# Nanobody variants against a DUF2917 domain

The target was a DUF2917 domain-containing protein from unclassified Chloroflexota.

Target sequence: MNLITRTPRIELLLRRNQLLNLENAQPRMAIECKDGVLWVTVSGDNRDHMIFAGQRFNPVKGNKVIVQALKDSNLDIEEN

Starting nanobody, numbered sequentially: QVQLQESGGGLVQAGGSLRLSCAASGRTSSTVAMGWFRQAPGKEREFVAAIVRYAGITKYVDSVKGRFTISRDNSKNTVYLEMNSLKPEDTAVYYCGAFRYFRDNSVRPSDVDYWGQGTQVTVSS

Predicted structure:
Amino acid sequence: MNLITRTPRIELLLRRNQLLNLENAQPRMAIECKDGVLWVTVSGDNRDHMIFAGQRFNPVKGNKVIVQALKDSNLDIEEN
Amino acid sequence: QVQLQESGGGLVQAGGSLRLSCAASGRTSSTVAMGWFRQAPGKEREFVAAIVRYAGITKYVDSVKGRFTISRDNSKNTVYLEMNSLKPEDTAVYYCGAFRYFRDNSVRPSDVDYWGQGTQVTVSS
Repeated sequence: MNLITRTPRIELLLRRNQLLNLENAQPRMAIECKDGVLWVTVSGDNRDHMIFAGQRFNPVKGNKVIVQALKDSNLDIEEN
Repeated sequence: QVQLQESGGGLVQAGGSLRLSCAASGRTSSTVAMGWFRQAPGKEREFVAAIVRYAGITKYVDSVKGRFTISRDNSKNTVYLEMNSLKPEDTAVYYCGAFRYFRDNSVRPSDVDYWGQGTQVTVSS
């Protein structure tokens, strides 16, 4: 039996090209792509982040994060 | 744990408007979404609307789309339900609920981790 308490999380389904605007992102926030492909941009970071199925992304603190599904995608958002 | 306090219910004529508030206190960092459910006499508690903590992601039951708006004040751990064009069918006790785990494709009372005590909304014809 696993006694580890599950962390709070949000499970979302995004359609291809759907945008998700995450404001007030927390430093311990994690975005996990469960299926599909996510394009993630973070305010103050010039890099684009491609997150494929099975991959996790932790945005740098405090800013606006935009997630775009490049195809139909499932994702989790967790705080630690 | 988390305590939820609803306010803003009352008696209103059909076509009128009300604004419900739900203030959350306690260990609110563990909740990722908040929402509203309602229970009319003789009926089971049903989902009305929910809002996700980090983004303006909202979900509504079809019967209230276009009439009700859920919103959140990030600084106050408070969620609002603006109810416009009220109908007698909207008469119910409205309960605030908070979620540790939220799925946007299915929202049921059994998914709620913390409940408020409810506020009565009565819409007269």

All structures and binding outcomes were computed, and none was tested by experiment.

## 1. Y101L+F102H

In simulations of the complex, Y101L+F102H was predicted to bind far less favorably than the starting design, the first running best. The nanobody's third binding loop, CDR3, had hydrogen-bonded to target Arg9 and Glu11 through Tyr101 and the backbone of Phe102. Leucine lacked tyrosine's hydroxyl, but the variant gave no reliable pose, leaving the cause uncertain.

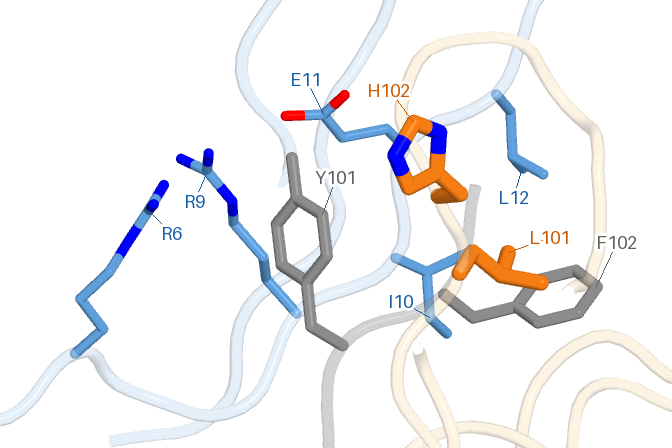
Y101L+F102H overlaid on the earlier pose near target Arg9 and Glu11, with old side chains gray, new ones orange and target residues blue. Throughout, dashed lines are the polar contacts of just the one model drawn; some don't hold up in repeat predictions, and the text doesn't count them.

## 2. V32A+R103I

Versus the running best, V32A+R103I was predicted to bind much worse. Binder Val32, in CDR1, had rested against target Pro8, Arg9 and Ile10, while binder Arg103 formed a salt bridge with target Glu11. No dependable pose emerged; reduced nonpolar bulk, lost charge or both may have mattered.

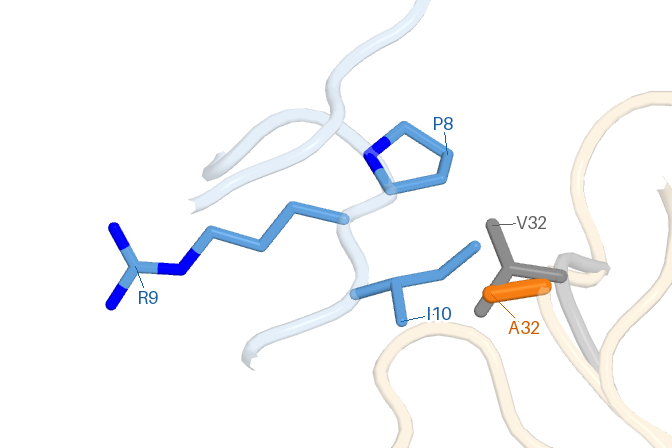
V32A overlaid on the earlier pose beside target Pro8, Arg9 and Ile10.

## 3. S30T+R103K

With S30T+R103K, predicted binding held about steady, and the running best stayed. Binder residue 30 only grazed target Pro8 in either form. Binder Lys103 lay against target Glu11 without arginine's salt bridge, suggesting that this bridge was dispensable.

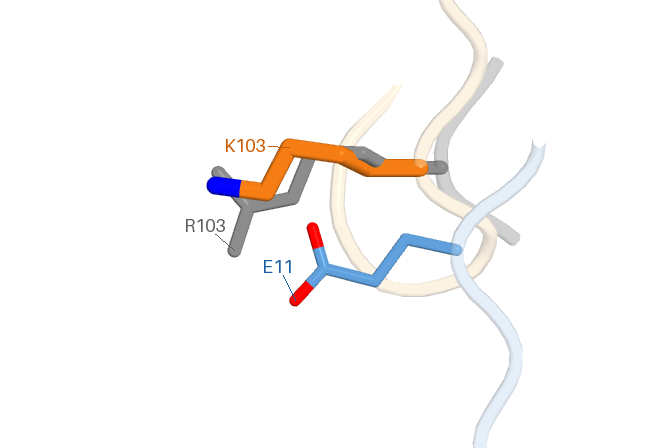
R103K beside target Glu11.

## 4. G56D+I57V

With G56D+I57V in place, the modelled nanobody engaged the target better, and this variant became the running best. In CDR2, Gly56 had made no lasting contact, whereas Asp56 nestled against target Asn21 and hydrogen-bonded to its backbone. The smaller Val57 kept target Leu12 but lost Leu20, and the binder's framework Arg72 gained a salt bridge with target Glu23. The new polar contacts plausibly outweighed the lost packing, though neither change was tested alone.

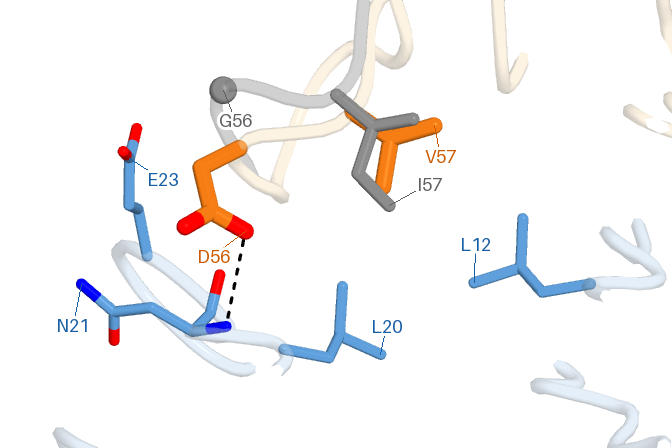
G56D+I57V near target Leu12, Leu20, Asn21 and Glu23.

## 5. Y101N+D104L

The Y101N+D104L variant greatly underperformed the running best in prediction. Binder Tyr101 had lain along target Arg6, Arg9 and Glu11, while binder Asp104 touched target Leu12 and hydrogen-bonded to the backbone of Glu11 and Leu13. The pose became uncertain, perhaps because asparagine lacked the ring's reach or leucine lacked a polar side chain.

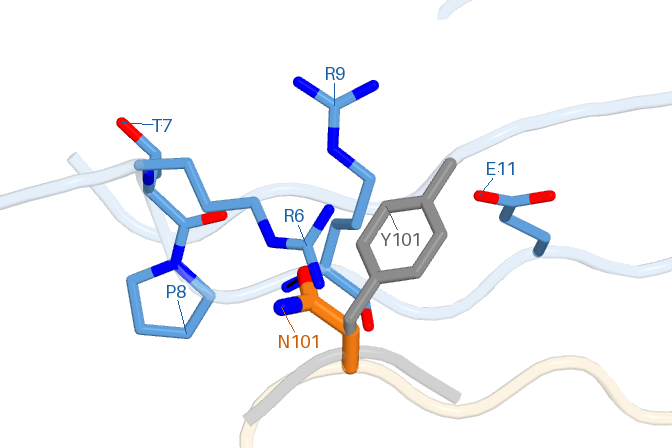
Y101N near target Arg6, Arg9 and Glu11.

## 6. Y101W+F102V

Once Y101W+F102V was introduced, the nanobody was expected to bind far more loosely and could not be placed reliably. Tryptophan may have been unable to reproduce binder Tyr101's hydrogen bond to target Glu11. Binder Phe102 had bonded through its backbone, but its ring might also have supported the loop's shape.

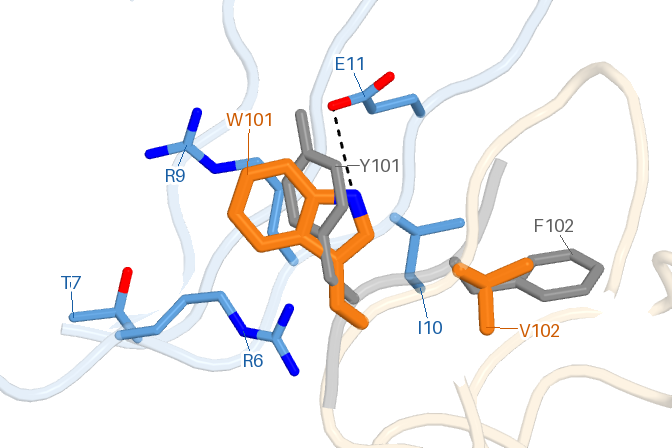
Y101W+F102V near target Arg9, Ile10 and Glu11.

## 7. S30T+R103K

In simulations, S30T+R103K, now added to G56D+I57V, was predicted to bind about as favorably as the running best and was not kept. Binder Thr30 again only brushed target Pro8. Binder Lys103 again touched target Glu11 without a salt bridge, so either long, positive side chain seemed adequate.

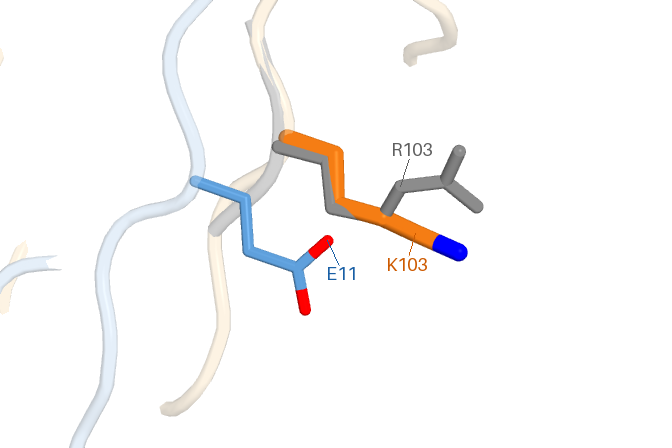
R103K next to target Glu11.

## 8. V32P+D56G

Versus the running best, V32P+D56G was computed to bind far worse, with no trustworthy pose. The changes replaced binder Val32, against target Pro8 and Ile10, and binder Asp56, against target Asn21. Since the starting design had held a pose with Gly56, proline's backbone constraint may have added to the damage.

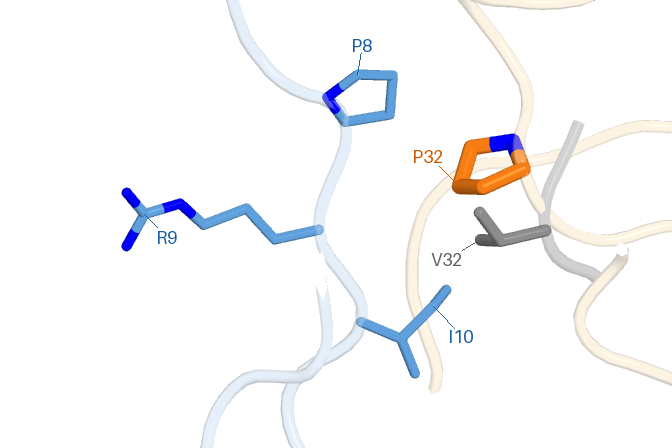
V32P beside target Pro8, Arg9 and Ile10.

## 9. V52Y+Y101F

With V52Y+Y101F, predicted binding weakened sharply and the pose was unresolved. Tyrosine may have crowded target Ile10, which binder Val52 had touched. Phenylalanine kept binder Tyr101's ring but removed the hydroxyl available to target Glu11. These effects could not be separated.

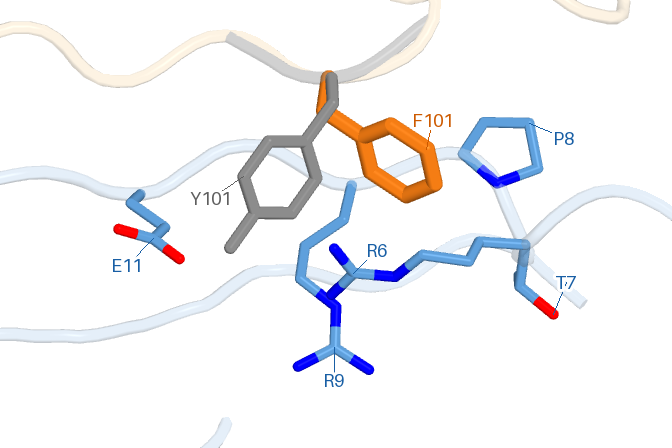
Y101F overlaid on the earlier pose near target Arg6, Arg9 and Glu11.

## 10. Y54N+R100A

With Y54N+R100A in place, the target was predicted to be engaged better, making this variant the running best. Binder Asn54 gave up tyrosine's packing against target Ile10, Met29 and Glu79, but kept the backbone bond to Glu23 and hydrogen-bonded to Glu79.

Binder Ala100 kept the backbone bond to target Arg9 while losing arginine's bond to Arg6. Binder Val32 regained contact with target Arg9, and binder Tyr101 left target Arg6. Removing a positive charge near these arginines may have helped, as may the new polar contact.

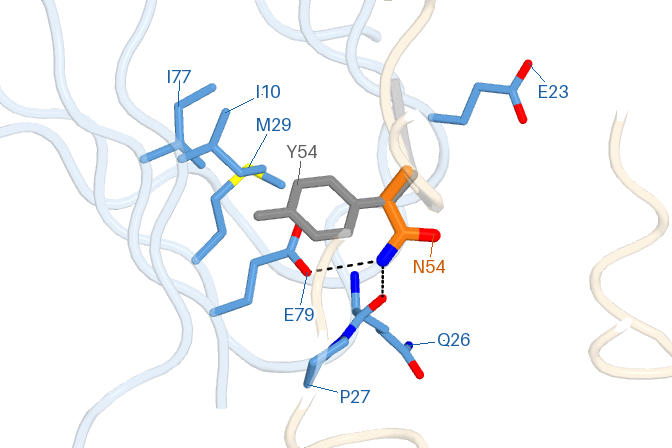
Y54N near target Ile10, Glu23, Met29 and Glu79.

## 11. S29M+A100W

The modelled S29M+A100W variant fell far short of the running best and had no credible pose. Binder Ser29 had only skimmed target Pro8, and binder Ala100 had bonded to target Arg9 through its backbone. The long but flexible arginine had fitted at position 100, so tryptophan's rigid bulk was a possible obstacle.

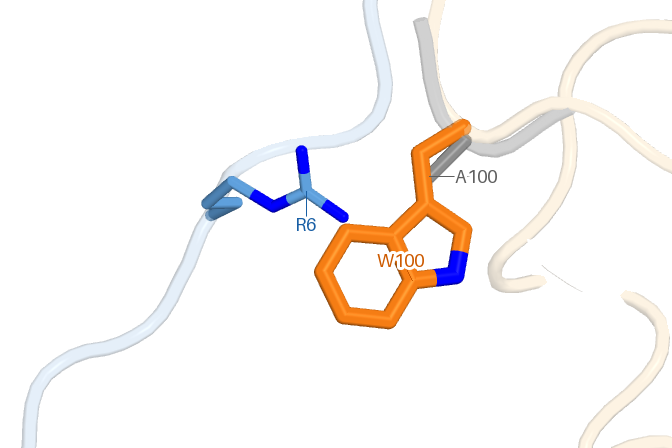
A100W overlaid on the earlier pose near target Arg6.

## 12. D56N+D113Y

Once D56N+D113Y was made, the nanobody was expected to bind much more loosely, and its placement was unclear. Binder Asp56 had hydrogen-bonded to both the backbone and side chain of target Asn21, and Asp113, in CDR3, had formed a salt bridge with target Arg6. Both carboxylates were lost, and asparagine's similar shape was not enough to preserve the pose.

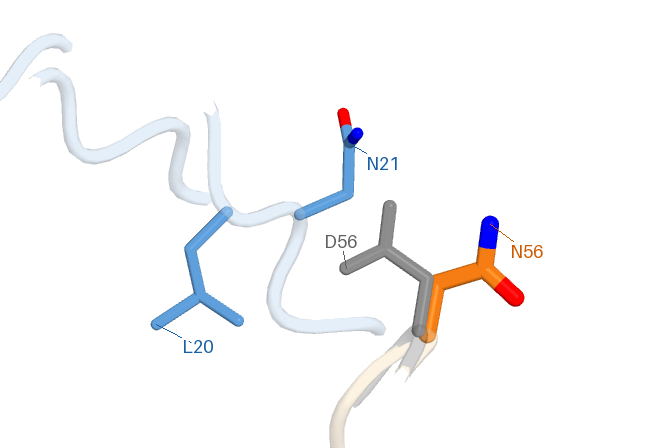
D56N overlaid on the earlier pose beside target Leu20 and Asn21.

## 13. D56T+R103N

In simulations, D56T+R103N was computed to bind far less favorably than the running best, without a reliable pose. Threonine may have been poorly shaped for binder Asp56's bonds to target Asn21. Asparagine also lacked the length and charge that arginine and lysine had offered beside target Glu11.

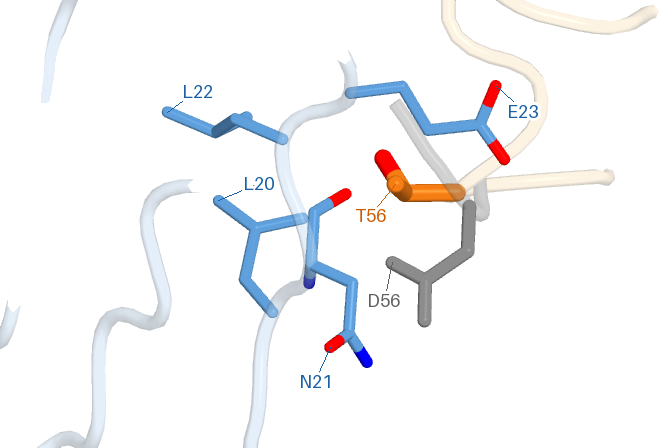
D56T overlaid on the earlier pose near target Asn21 and Glu23.

## 14. R103E+D104A

Versus the running best, R103E+D104A was predicted to bind much worse, and no convincing pose remained. Binder Glu103 would have placed like charges together at target Glu11. Alanine also removed binder Asp104's carboxylate, a likely partner for the backbone of target Leu13.

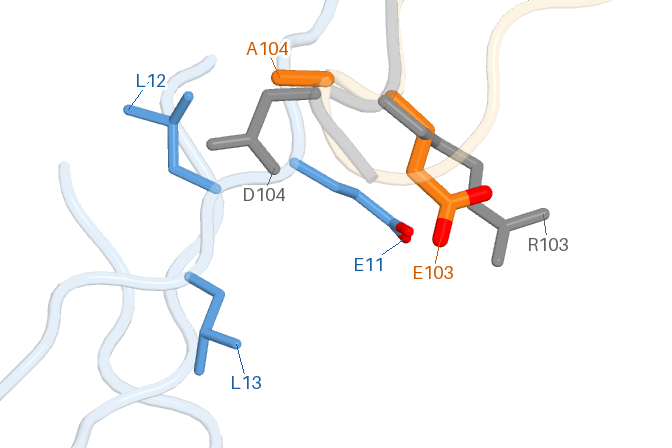
R103E+D104A near target Glu11, Leu12 and Leu13.

## 15. T31S+D113S

With T31S+D113S, computed binding weakened. Binder residue 31 made no persistent contact in either form, while Ser113 lost the salt bridge to target Arg6. That loss was the likelier cause, and a new contact between binder Val32 and target Glu79 apparently did not compensate.

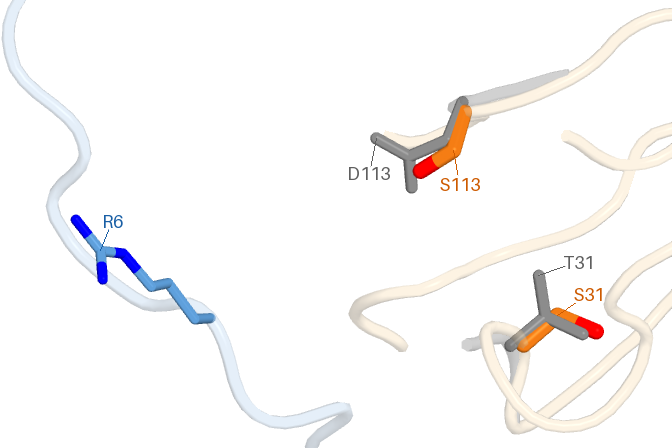
T31S+D113S with target Arg6.

## 16. Y101Q+D113V

With Y101Q+D113V in place, the modelled nanobody engaged the target less well than the running best did. Binder Gln101 still touched target Arg9 but traded the hydrogen bond to Glu11 for bonds to Arg6 and the Thr7 backbone. Binder Val113 lost the Arg6 salt bridge. A pose survived, so tyrosine was not essential for docking.

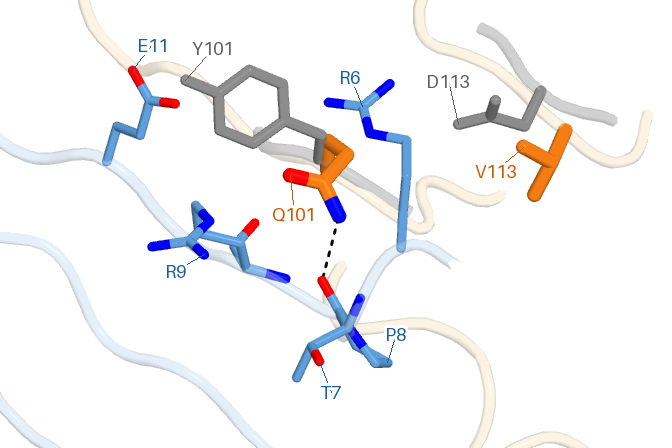
Y101Q+D113V near target Arg6, Thr7, Arg9 and Glu11.

## 17. T31N+D56S

The T31N+D56S variant was predicted to perform far below the running best, with an indeterminate pose. Binder Thr31 had made no regular target contact, so suspicion fell on position 56, where the short, neutral serine probably could not match aspartate's bonds to target Asn21.

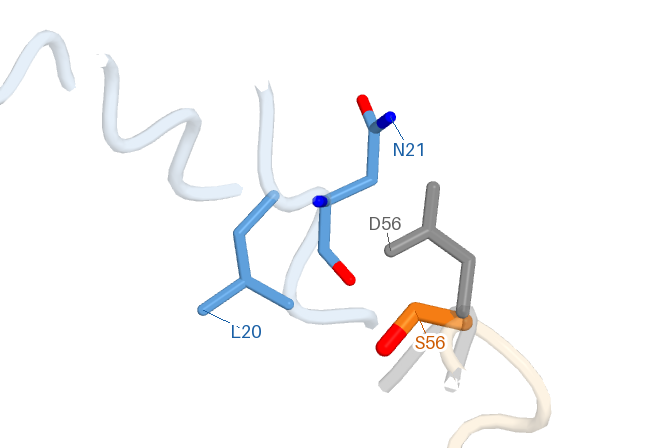
D56S overlaid on the earlier pose beside target Leu20 and Asn21.

## 18. N54F+D56G

Once N54F+D56G was introduced, the nanobody was expected to bind far more loosely. Binder Phe54 settled against target Ile10, Met29 and Ile77 but lost the hydrogen bonds to Glu23 and Glu79, while binder Gly56 only grazed target Asn21. Added nonpolar contact did not appear to replace CDR2's hydrogen bonds.

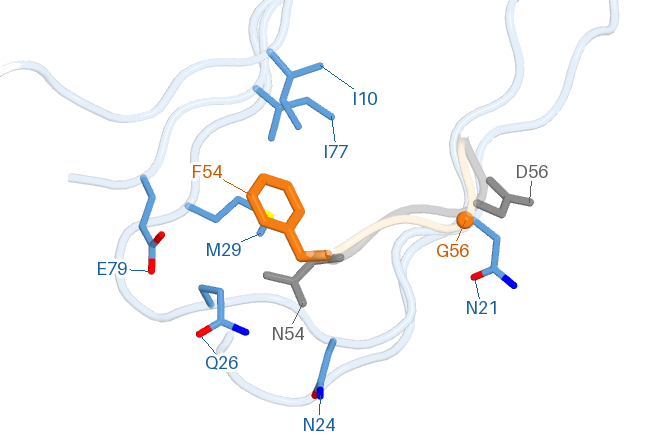
N54F+D56G near target Ile10, Asn21, Met29, Ile77 and Glu79.

## 19. N105S+Y114Q

In simulations, N105S+Y114Q was predicted to bind more favorably and became the running best. Binder Ser105 made only glancing contact with target Leu13, against which asparagine had rested. Binder residue 114 had no stable contact before or after, and binder Val32 lost target Arg9. The contacts did not explain the gain.

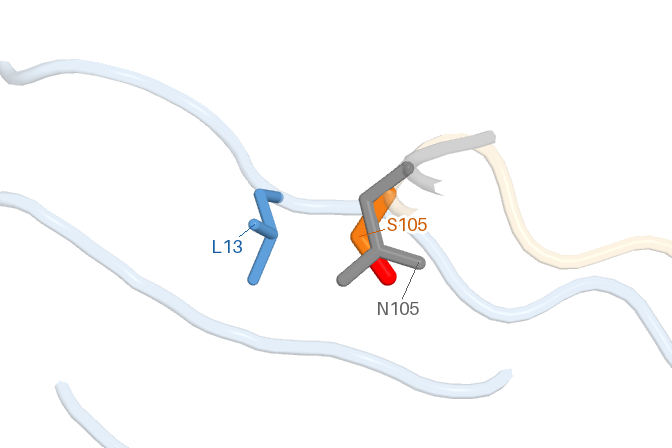
N105S beside target Leu13.

## What the predictions favored

The best design carried Y54N+G56D+I57V+R100A+N105S+Y114Q. It had a confidently modelled interface and was predicted to bind far better than the starting nanobody.

Final sequence: QVQLQESGGGLVQAGGSLRLSCAASGRTSSTVAMGWFRQAPGKEREFVAAIVRNADVTKYVDSVKGRFTISRDNSKNTVYLEMNSLKPEDTAVYYCGAFAYFRDSSVRPSDVDQWGQGTQVTVSS

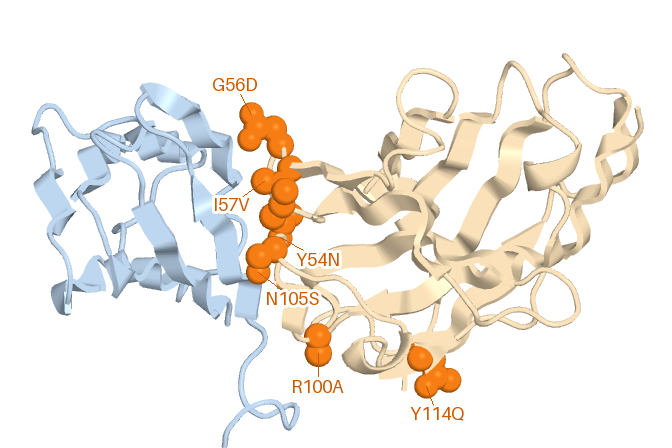
The final complex, with the target pale blue, the binder pale orange and changed side chains as orange spheres.

The predictions favored backbone pairing with two target strands: binder residues 100, 102 and 104 with the Arg9–Leu13 strand, and binder residues 54 and 56 with Glu23 and Asn21. In CDR3, they favored alanine at 100, aromatic Tyr101 and Phe102, arginine or lysine at 103 beside target Glu11, and aspartate at 104. Aspartate at 113 also seemed worth keeping, although its bridge to target Arg6 was not among the final contacts.

Elsewhere on the binder, the models preferred polar Asn54 and Asp56, with compact valines at 32, 52 and 57 covering target Pro8, Ile10 and Leu12. Because changes came in pairs, individual preferences remained inferences. The predictions argued against replacing Asp56 or Tyr101, putting large rings at 52 or 100, placing proline at 32, and facing target Glu11 with a negative side chain at 103.